# Mutating a minibinder against a CBS domain-containing protein

Our starting design was a helical minibinder of 64 residues, and its target was a CBS domain-containing protein from Rhabditida, possibly just one domain of it.

Target sequence: MRSDVVAMERRERVARVVAVLKTTSHHGFPVVDRIEESAYSSLPDYGHLKGMILRSQLITLLEKRVFYSELDGFEGIERMGTVKLSDFFDEDVQQDKPVESLGLSASDEQCWMDLEPYIHPHPHRVPLNASLPFIFQLFRGLGLRYLPVVNDENRLRGIITRKDVARFRERRFNRKYQVQELYIAEDRSS

Starting design: SERLIEIILEVVEETGDEELINAVRSVYQNGGGAKEMLDAIQDVYEDDPEKLIDITFEILERLQ

Computed backbone of the complex, before any changes:
Amino acid sequence: MRSDVVAMERRERVARVVAVLKTTSHHGFPVVDRIEESAYSSLPDYGHLKGMILRSQLITLLEKRVFYSELDGFEGIERMGTVKLSDFFDEDVQQDKPVESLGLSASDEQCWMDLEPYIHPHPHRVPLNASLPFIFQLFRGLGLRYLPVVNDENRLRGIITRKDVARFRERRFNRKYQVQELYIAEDRSS
Amino acid sequence: SERLIEIILEVVEETGDEELINAVRSVYQNGGGAKEMLDAIQDVYEDDPEKLIDITFEILERLQ
């Protein structure tokens, strides 16, 4: 489980989305509503999980200029681009099209993106007490690339990637380990 | 691409939704490509945005 999760909110600055795409290679991002973190937990709290959005979706939305200026009100919304289903499947986008190639201006980066219509609201997810064998079964059986970890209030605590699963198997962690125990054990690796 | 077509057919079949399956297979059997198949999916799920986003996400996820 990674302790420095990169999460999106339902509404994001274009500049923030661009920065995330430039500084990460993740293929999917959890989308959260940020709520004040509880002071009573030693584990990270990234907010209430609303769903997942894919890197390729974000690139498509940026390319089609599906964003608006807050300052222009009605005129900003009128100038917003549109997208259709097949746009998400353009070969350029699926071949990891770099965000730099989109020609976004400084004024574009000051715009807002409404991600709500594009969020997958029911991603597979696991609780903190999920076992390693169960997680391995989910990745193998469903072909997952990432798996959000939530508490009993559906607050995002971490994310498990296919790379994490491979690392856990290579280090031969005991099958009785839970997700939260692996987080602590990984931090203390020597 | 041929990989995208294969994924679309696989995902559509897994839905068990006979209306969707028939529509997409008809497009494919008449020589339609991935774009035409995606258009058919969008048409079938025009009034069901939850199903549309679910199937979209599934296809995208497998495409890598």
């Amino acid at each position: 489980m990674r302790s420095d999760v990169v999460a999106m909110e339902r509404r994001e600055r274009v500049a923030r989305v661009v920065a995330v795409l430039k500084t990460t290679s993740h293929h999917g991002f959890p989308v959260v509503d940020r709520i004040e973190e509880s002071a009573y937990s030693s584990l990270p709290d990234y907010g209430h999980l609303k769903g997942m959005i894919l890197r390729s979706q974000l690139i498509t939305l940026l390319e089609k200029r599906v964003f608006y200026s807050e300052l222009d009100g009605f005129e900003g919304i009128e100038r917003m681009g549109t997208v259709k289903l097949s746009d998400f499947f353009d070969e350029d986008v699926q071949q990891d099209k770099p965000v730099e190639s989109l020609g976004l201006s400084a004024s574009d980066e000051q715009c807002w993106m409404d991600l709500e219509p594009y969020i997958h609201p029911h991603p597979h997810r696991v609780p903190l007490n999920a076992s390693l064998p169960f997680i391995f079964q989910l990745f193998r059986g469903l072909g997952l690339r990432y798996l959000p970890v939530v508490n009993d209030e559906n607050r995002l605590r971490g994310i498990i990637t296919r790379k994490d699963v491979a690392r856990f198997r290579e280090r031969r962690f005991n099958r009785k380990y839970q997700v939260q125990e692996l987080y602590i054990a990984e931090d203390r690796s020597s | 691409s041929e990989r995208l077509i294969e994924i679309i057919l696989e995902v559509v079949e897994e839905t068990g939704d006979e209306e969707l399956i028939n529509a997409v297979r008809s497009v494919y059997q008449n020589g339609g490509g991935a774009k035409e198949m995606l258009d058919a999916i969008q048409d079938v799920y025009e009034d069901d945005p939850e199903k549309l986003i679910d199937i979209t996400f599934e296809i995208l996820e497998r495409l890598q």

The binder sat mainly on its third and fourth helices. Helix 3 brought L38, I41 and Q42 against target L85, part of a helical patch that also included F88 and F89. Helix 4 ran from that patch to target M52, L54 and H120. Every structure and binding effect here came from prediction, and none was measured.

At each step, mutations were made in the best design so far, which we call the reference. Mutated positions always belong to the binder.

## 1. L to E at position 4, D to Y at position 54

When introduced together, these mutations were predicted to impair binding. On helix 1, L4 had packed against target F89, which the glutamate only grazed. The tyrosine on helix 4 settled against target H120 and P121, but binder L60 lost target L54 and Q57. The new contacts apparently did not cover the losses, though neither mutation could be blamed alone.

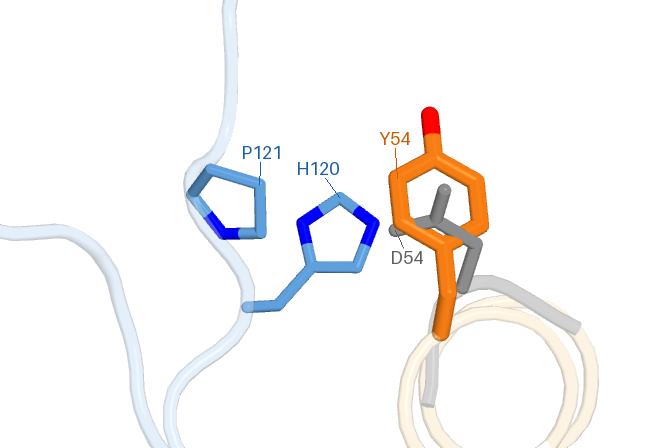
D to Y at position 54 beside target H120 and P121, with the old side chain gray, the new one orange and target residues blue. Dashes in these pictures mark polar contacts in a single prediction; the text counts only contacts that most of the models share.

## 2. L to M at positions 38 and 63

The double methionine variant was a weaker predicted binder than the reference. Position 38 kept target S86 and F89 but let go of L85. Position 63, near the end of helix 4, lost target F89 and scarcely reached Q94. Flexible methionine probably filled these sites less snugly than branched leucine.

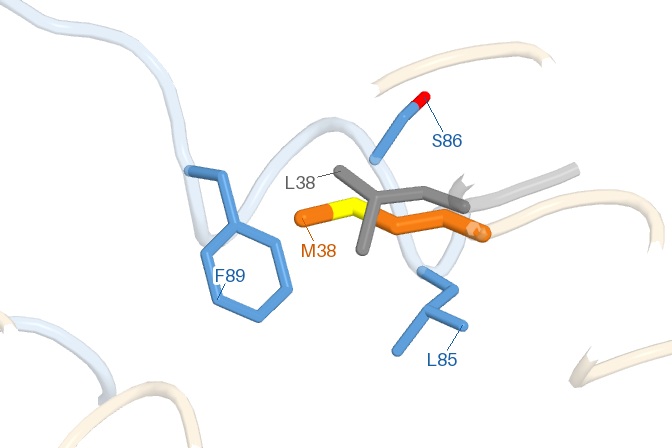
L to M at position 38, with target L85, S86 and F89.

## 3. L to Q at position 4, D to G at position 39

Against the reference, this pair came out about equivalent in predicted binding. Q4 traded packing on target F89 for a hydrogen bond to its backbone, and G39 gave up a faint touch on target S86. Binder I41 and Q42 loosened their hold on target L85, while binder Q64 reached target H27 and L54. Gains and losses may have cancelled.

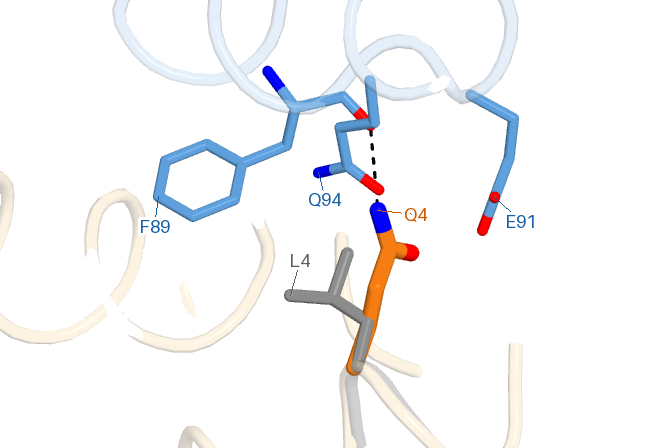
L to Q at position 4, with target F89, E91 and Q94.

## 4. K to R at position 35, Q to M at position 42

Between this variant and the reference, the better predicted binder was the reference. The arginine no longer sat near the like charge of target K84. The methionine still packed on target L85, but could not make glutamine's hydrogen bond to its backbone. Binder L38 and I41 also lost L85, suggesting that helix 3 was less well seated.

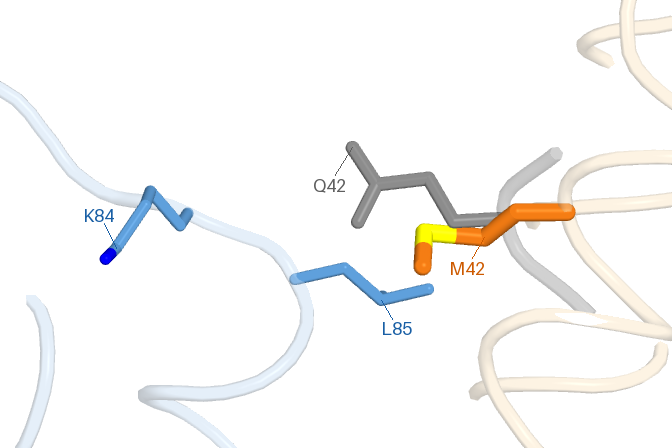
Q to M at position 42, with target K84 and L85.

## 5. E to R at position 61

With this charge reversal, predicted binding stayed put. The glutamate on helix 4 had hydrogen-bonded to target Y146, whereas the arginine merely brushed target L142. That hydrogen bond was presumably worth little, as is common where water competes for the same groups. We kept the glutamate.

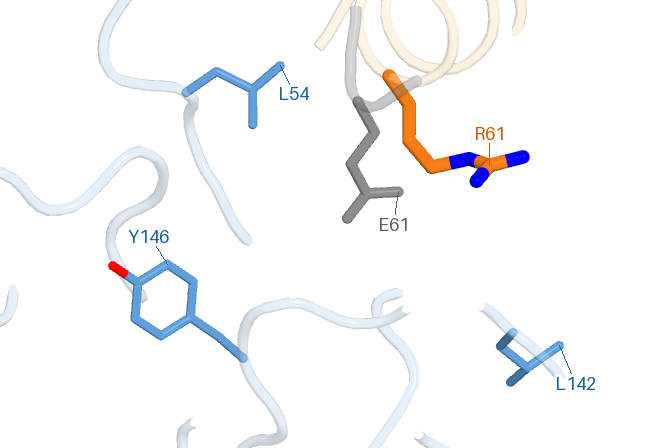
E to R at position 61, with target L54, L142 and Y146.

## 6. L to F at position 38, E to S at position 61

Introducing these two mutations impaired binding in the prediction. F38 still met target L85 and F89 but lost S86, and binder I41 lost its packing on L85, as Q42 did its hydrogen bond. S61 gave up the bond to target Y146. Since that bond had just proved dispensable, the bulky ring at 38 was the likelier cause.

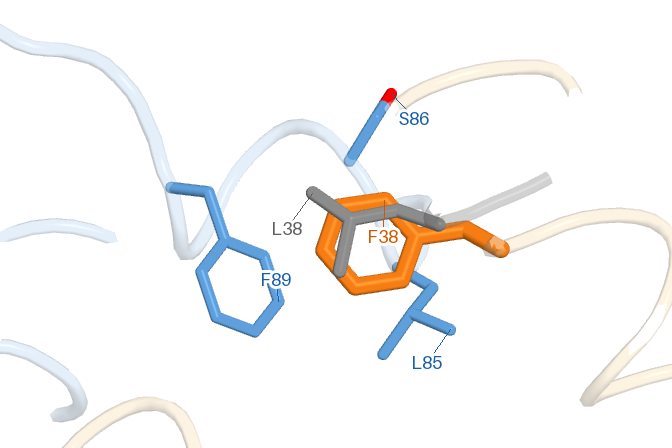
L to F at position 38, with target L85, S86 and F89.

## 7. E to Q at position 46, F to W at position 57

This variant was predicted to bind more strongly than the reference, and it became the new reference. Position 46, in a loop, had no lasting target contact either way. On helix 4, tryptophan kept phenylalanine's packing on target M52, L54 and H120 and added target I53. The larger ring plausibly covered this surface better, although the mutations were not tested separately.

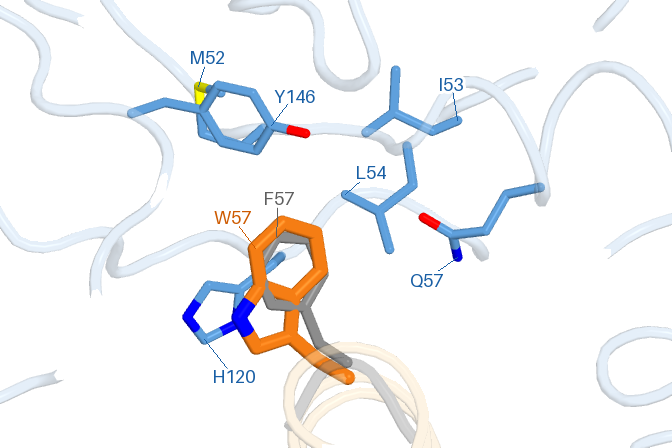
F to W at position 57, with target M52, I53, L54 and H120 among the residues drawn.

## 8. K to M at position 35

Set against the reference, the methionine variant was roughly equivalent in predicted binding. It removed a positive charge near target K84 and added packing on target S86 and F89. Both looked helpful, so the contacts did not explain the flat result. The lysine stayed.

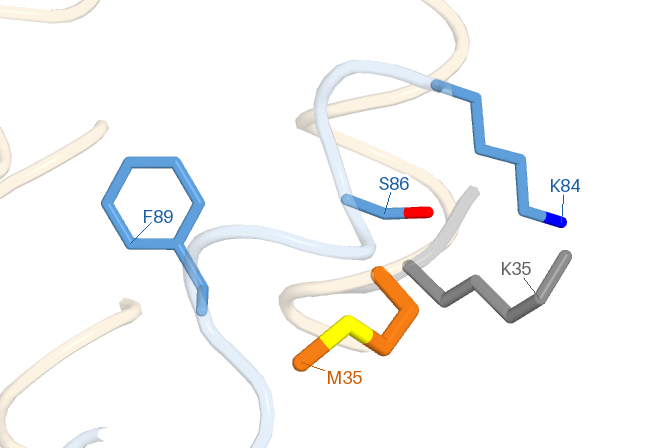
K to M at position 35, with target K84, S86 and F89.

## 9. L to I at position 38

Of the two isomers, the reference's leucine gave the better predicted binder. Isoleucine touched the same target residues, L85, S86 and F89, but binder I41 lost its packing on L85 and Q42 its hydrogen bond. Isoleucine branches closer to the backbone, which may have shifted helix 3. Similar losses had been tolerated in step 3, however, so they were at most a partial explanation.

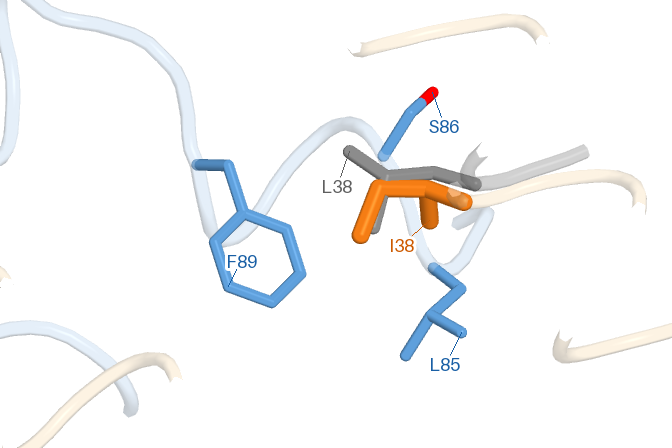
L to I at position 38, with target L85, S86 and F89.

## 10. K to T at position 35, L to R at position 38

With this pair, predicted binding went down sharply. The binder could no longer be placed reliably, so there were no new contacts to read. Arginine at 38 would have put a charge against target L85 and F89, where leucine had packed. That seemed the likelier problem, since position 35 had already tolerated losing its lysine.

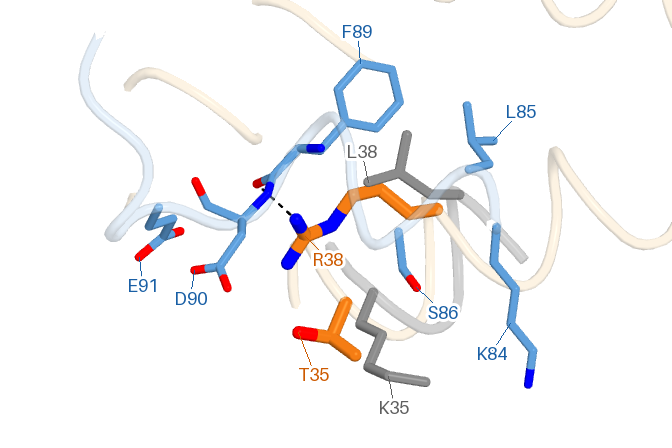
L to R at position 38 and K to T at position 35, with target K84, L85, S86 and F89 among those drawn.

## 11. L to F at position 52

Introduced alone, this mutation was predicted to impair binding severely. The leucine on helix 4 had only skimmed target L85, while the phenylalanine packed against it, and binder I53 picked up target Y118. These gains did not explain the drop. Perhaps the ring crowded the binder's own helices.

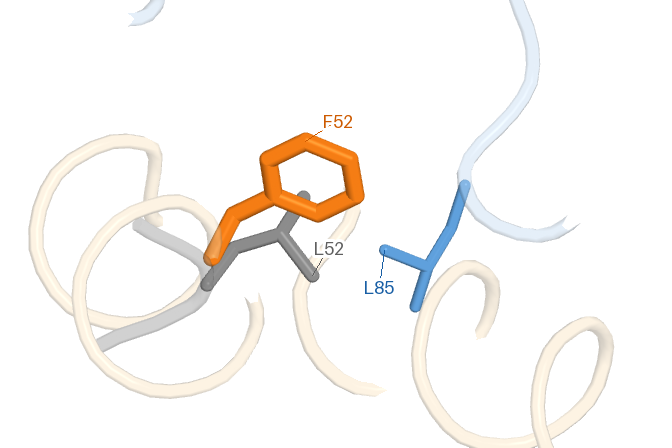
L to F at position 52, with target L85.

## 12. L to Y at position 38, Q to V at position 42

This variant was a far weaker predicted binder than the reference, and its position on the target was uncertain. Tyrosine brought a large ring and a hydroxyl to the site where leucine had met target L85 and F89. Valine could not replace glutamine's hydrogen bond to the L85 backbone. Either or both could have unseated helix 3.

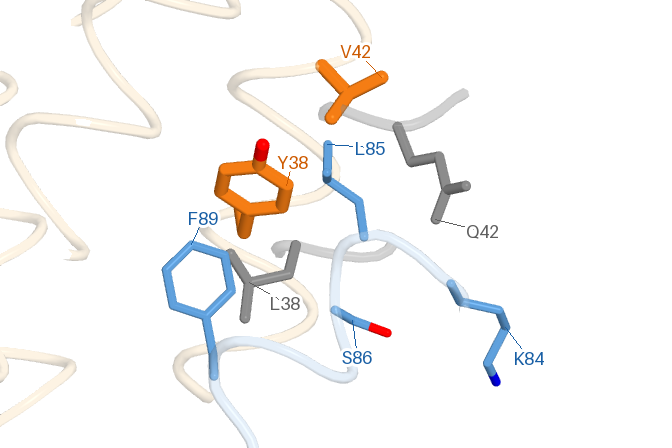
L to Y at position 38 and Q to V at position 42, with target K84, L85, S86 and F89.

## 13. T to Q at position 56

Compared with the reference, this variant was predicted to be stronger, and we carried it forward. The threonine on helix 4 had packed on target L85 and F89. The longer glutamine kept both, added target F88 and hydrogen-bonded to target Q57. Binder D39 also gained a hydrogen bond to target S86. Glutamine seemed to suit a site that offered hydrophobic walls and a polar partner.

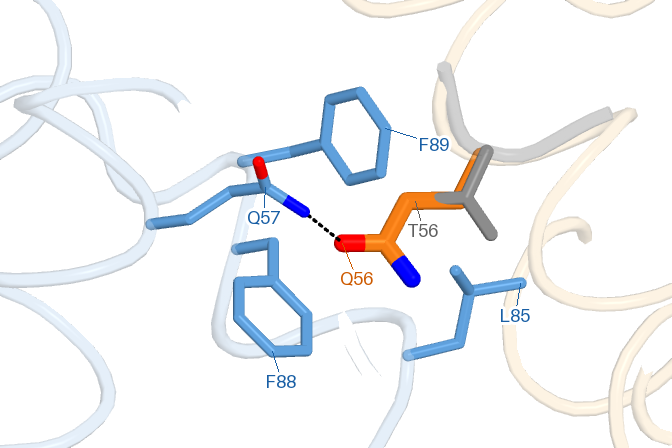
T to Q at position 56, with target Q57, L85, F88 and F89.

## 14. W to N at position 57

Of the reference and this variant, the prediction preferred the reference. In its latest structure, the tryptophan had packed on target M52, L54 and H120 and hydrogen-bonded to H120. Asparagine kept only the packing on H120. It was probably too small and polar to cover the hydrophobic strand residues.

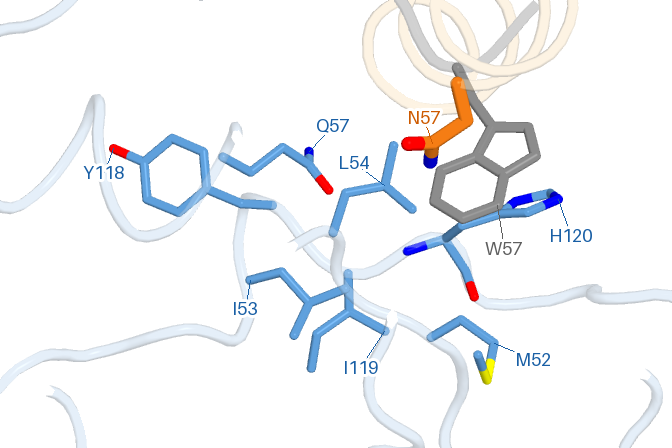
W to N at position 57, with target M52, L54 and H120 among those drawn.

## 15. I to M at position 59, E to M at position 61

With these two methionines, predicted binding went up, and the variant became the reference. Position 59 packed on target F89 before and after. E61 had by then lost any stable target contact, whereas M61 lay against target L54, R145 and Y146. Binder Q64 also gained a backbone hydrogen bond to R145. The new packing pointed to position 61, but no variant isolated it.

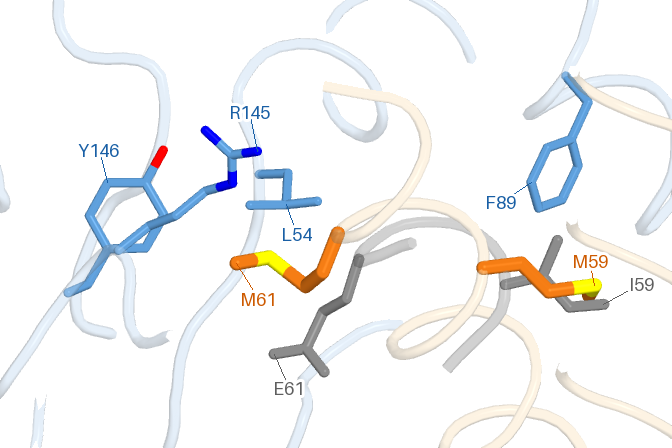
E to M at position 61 and I to M at position 59, with target L54, F89, R145 and Y146.

## 16. W to E at position 57, M to L at position 61

Together, these mutations were expected to impair binding. E57 held on to target H120 but lost M52, I53 and L54, much as asparagine had. L61 made no lasting contact, perhaps because it lacked methionine's reach. Binder Q56 also lost its hydrogen bond to target Q57.

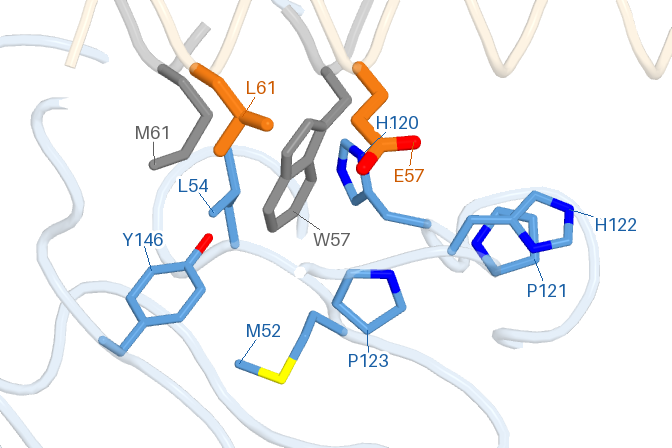
W to E at position 57 and M to L at position 61, with target M52, L54, H120 and Y146 among those drawn.

## 17. Q to L at position 56, L to Y at position 60

The resulting variant was a much weaker predicted binder than the reference. L56 kept its packing but could not hydrogen-bond to target Q57. Y60 retained leucine's contacts with target L54, Q57 and F89 and added a bond to the F88 backbone. Farther along, however, binder M61, L63 and Q64 each lost a contact. The ring may have pushed the end of helix 4 outward, though the two effects could not be separated.

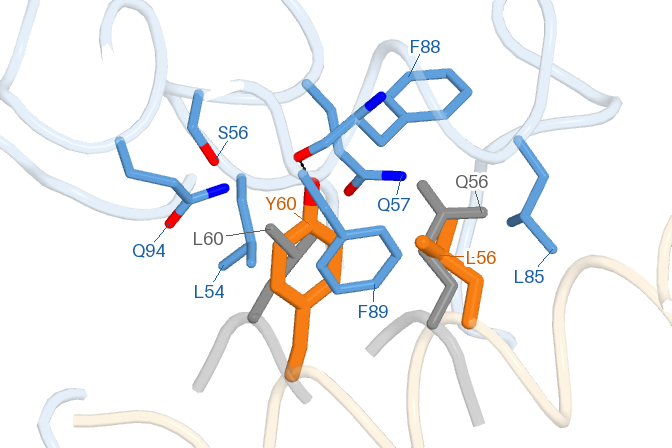
L to Y at position 60 and Q to L at position 56, with target L54, Q57, F88 and F89 among those drawn.

## What this target wanted

The best design came from step 15 and was predicted to bind far better than the start, with a confidently modelled interface. It carried five mutations: E to Q at position 46, T to Q at 56, F to W at 57, I to M at 59 and E to M at 61.

Final design: SERLIEIILEVVEETGDEELINAVRSVYQNGGGAKEMLDAIQDVYQDDPEKLIDIQWEMLMRLQ

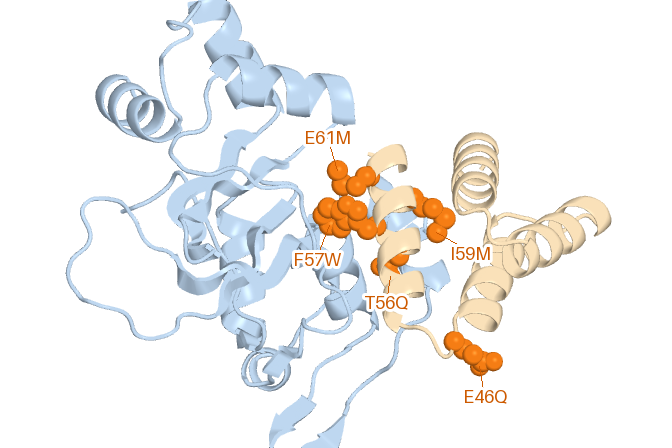
The final complex, with the target pale blue, the binder pale orange and side chains that differ from the start as orange spheres.

On helix 3, the predictions favored keeping leucine at 38 against target L85 and F89, and glutamine at 42 for the L85 backbone. Every variant that replaced either fared worse, although only isoleucine at 38 was tested alone.

On helix 4, they favored glutamine at 56, able both to pack and to hydrogen-bond to target Q57, and a large aromatic at 57 over target M52, L54 and H120. The best design also had methionine at 59 on target F89, a long nonpolar methionine at 61 reaching R145 and Y146, and its original leucines at 60 and 63.

The predictions were indifferent to methionine at 35 and to reversing the charge at 61. They argued against small or charged polar residues at 57, charge at 38, and aromatic rings in place of leucine at 38, 52 and probably 60, even where the ring made a new contact.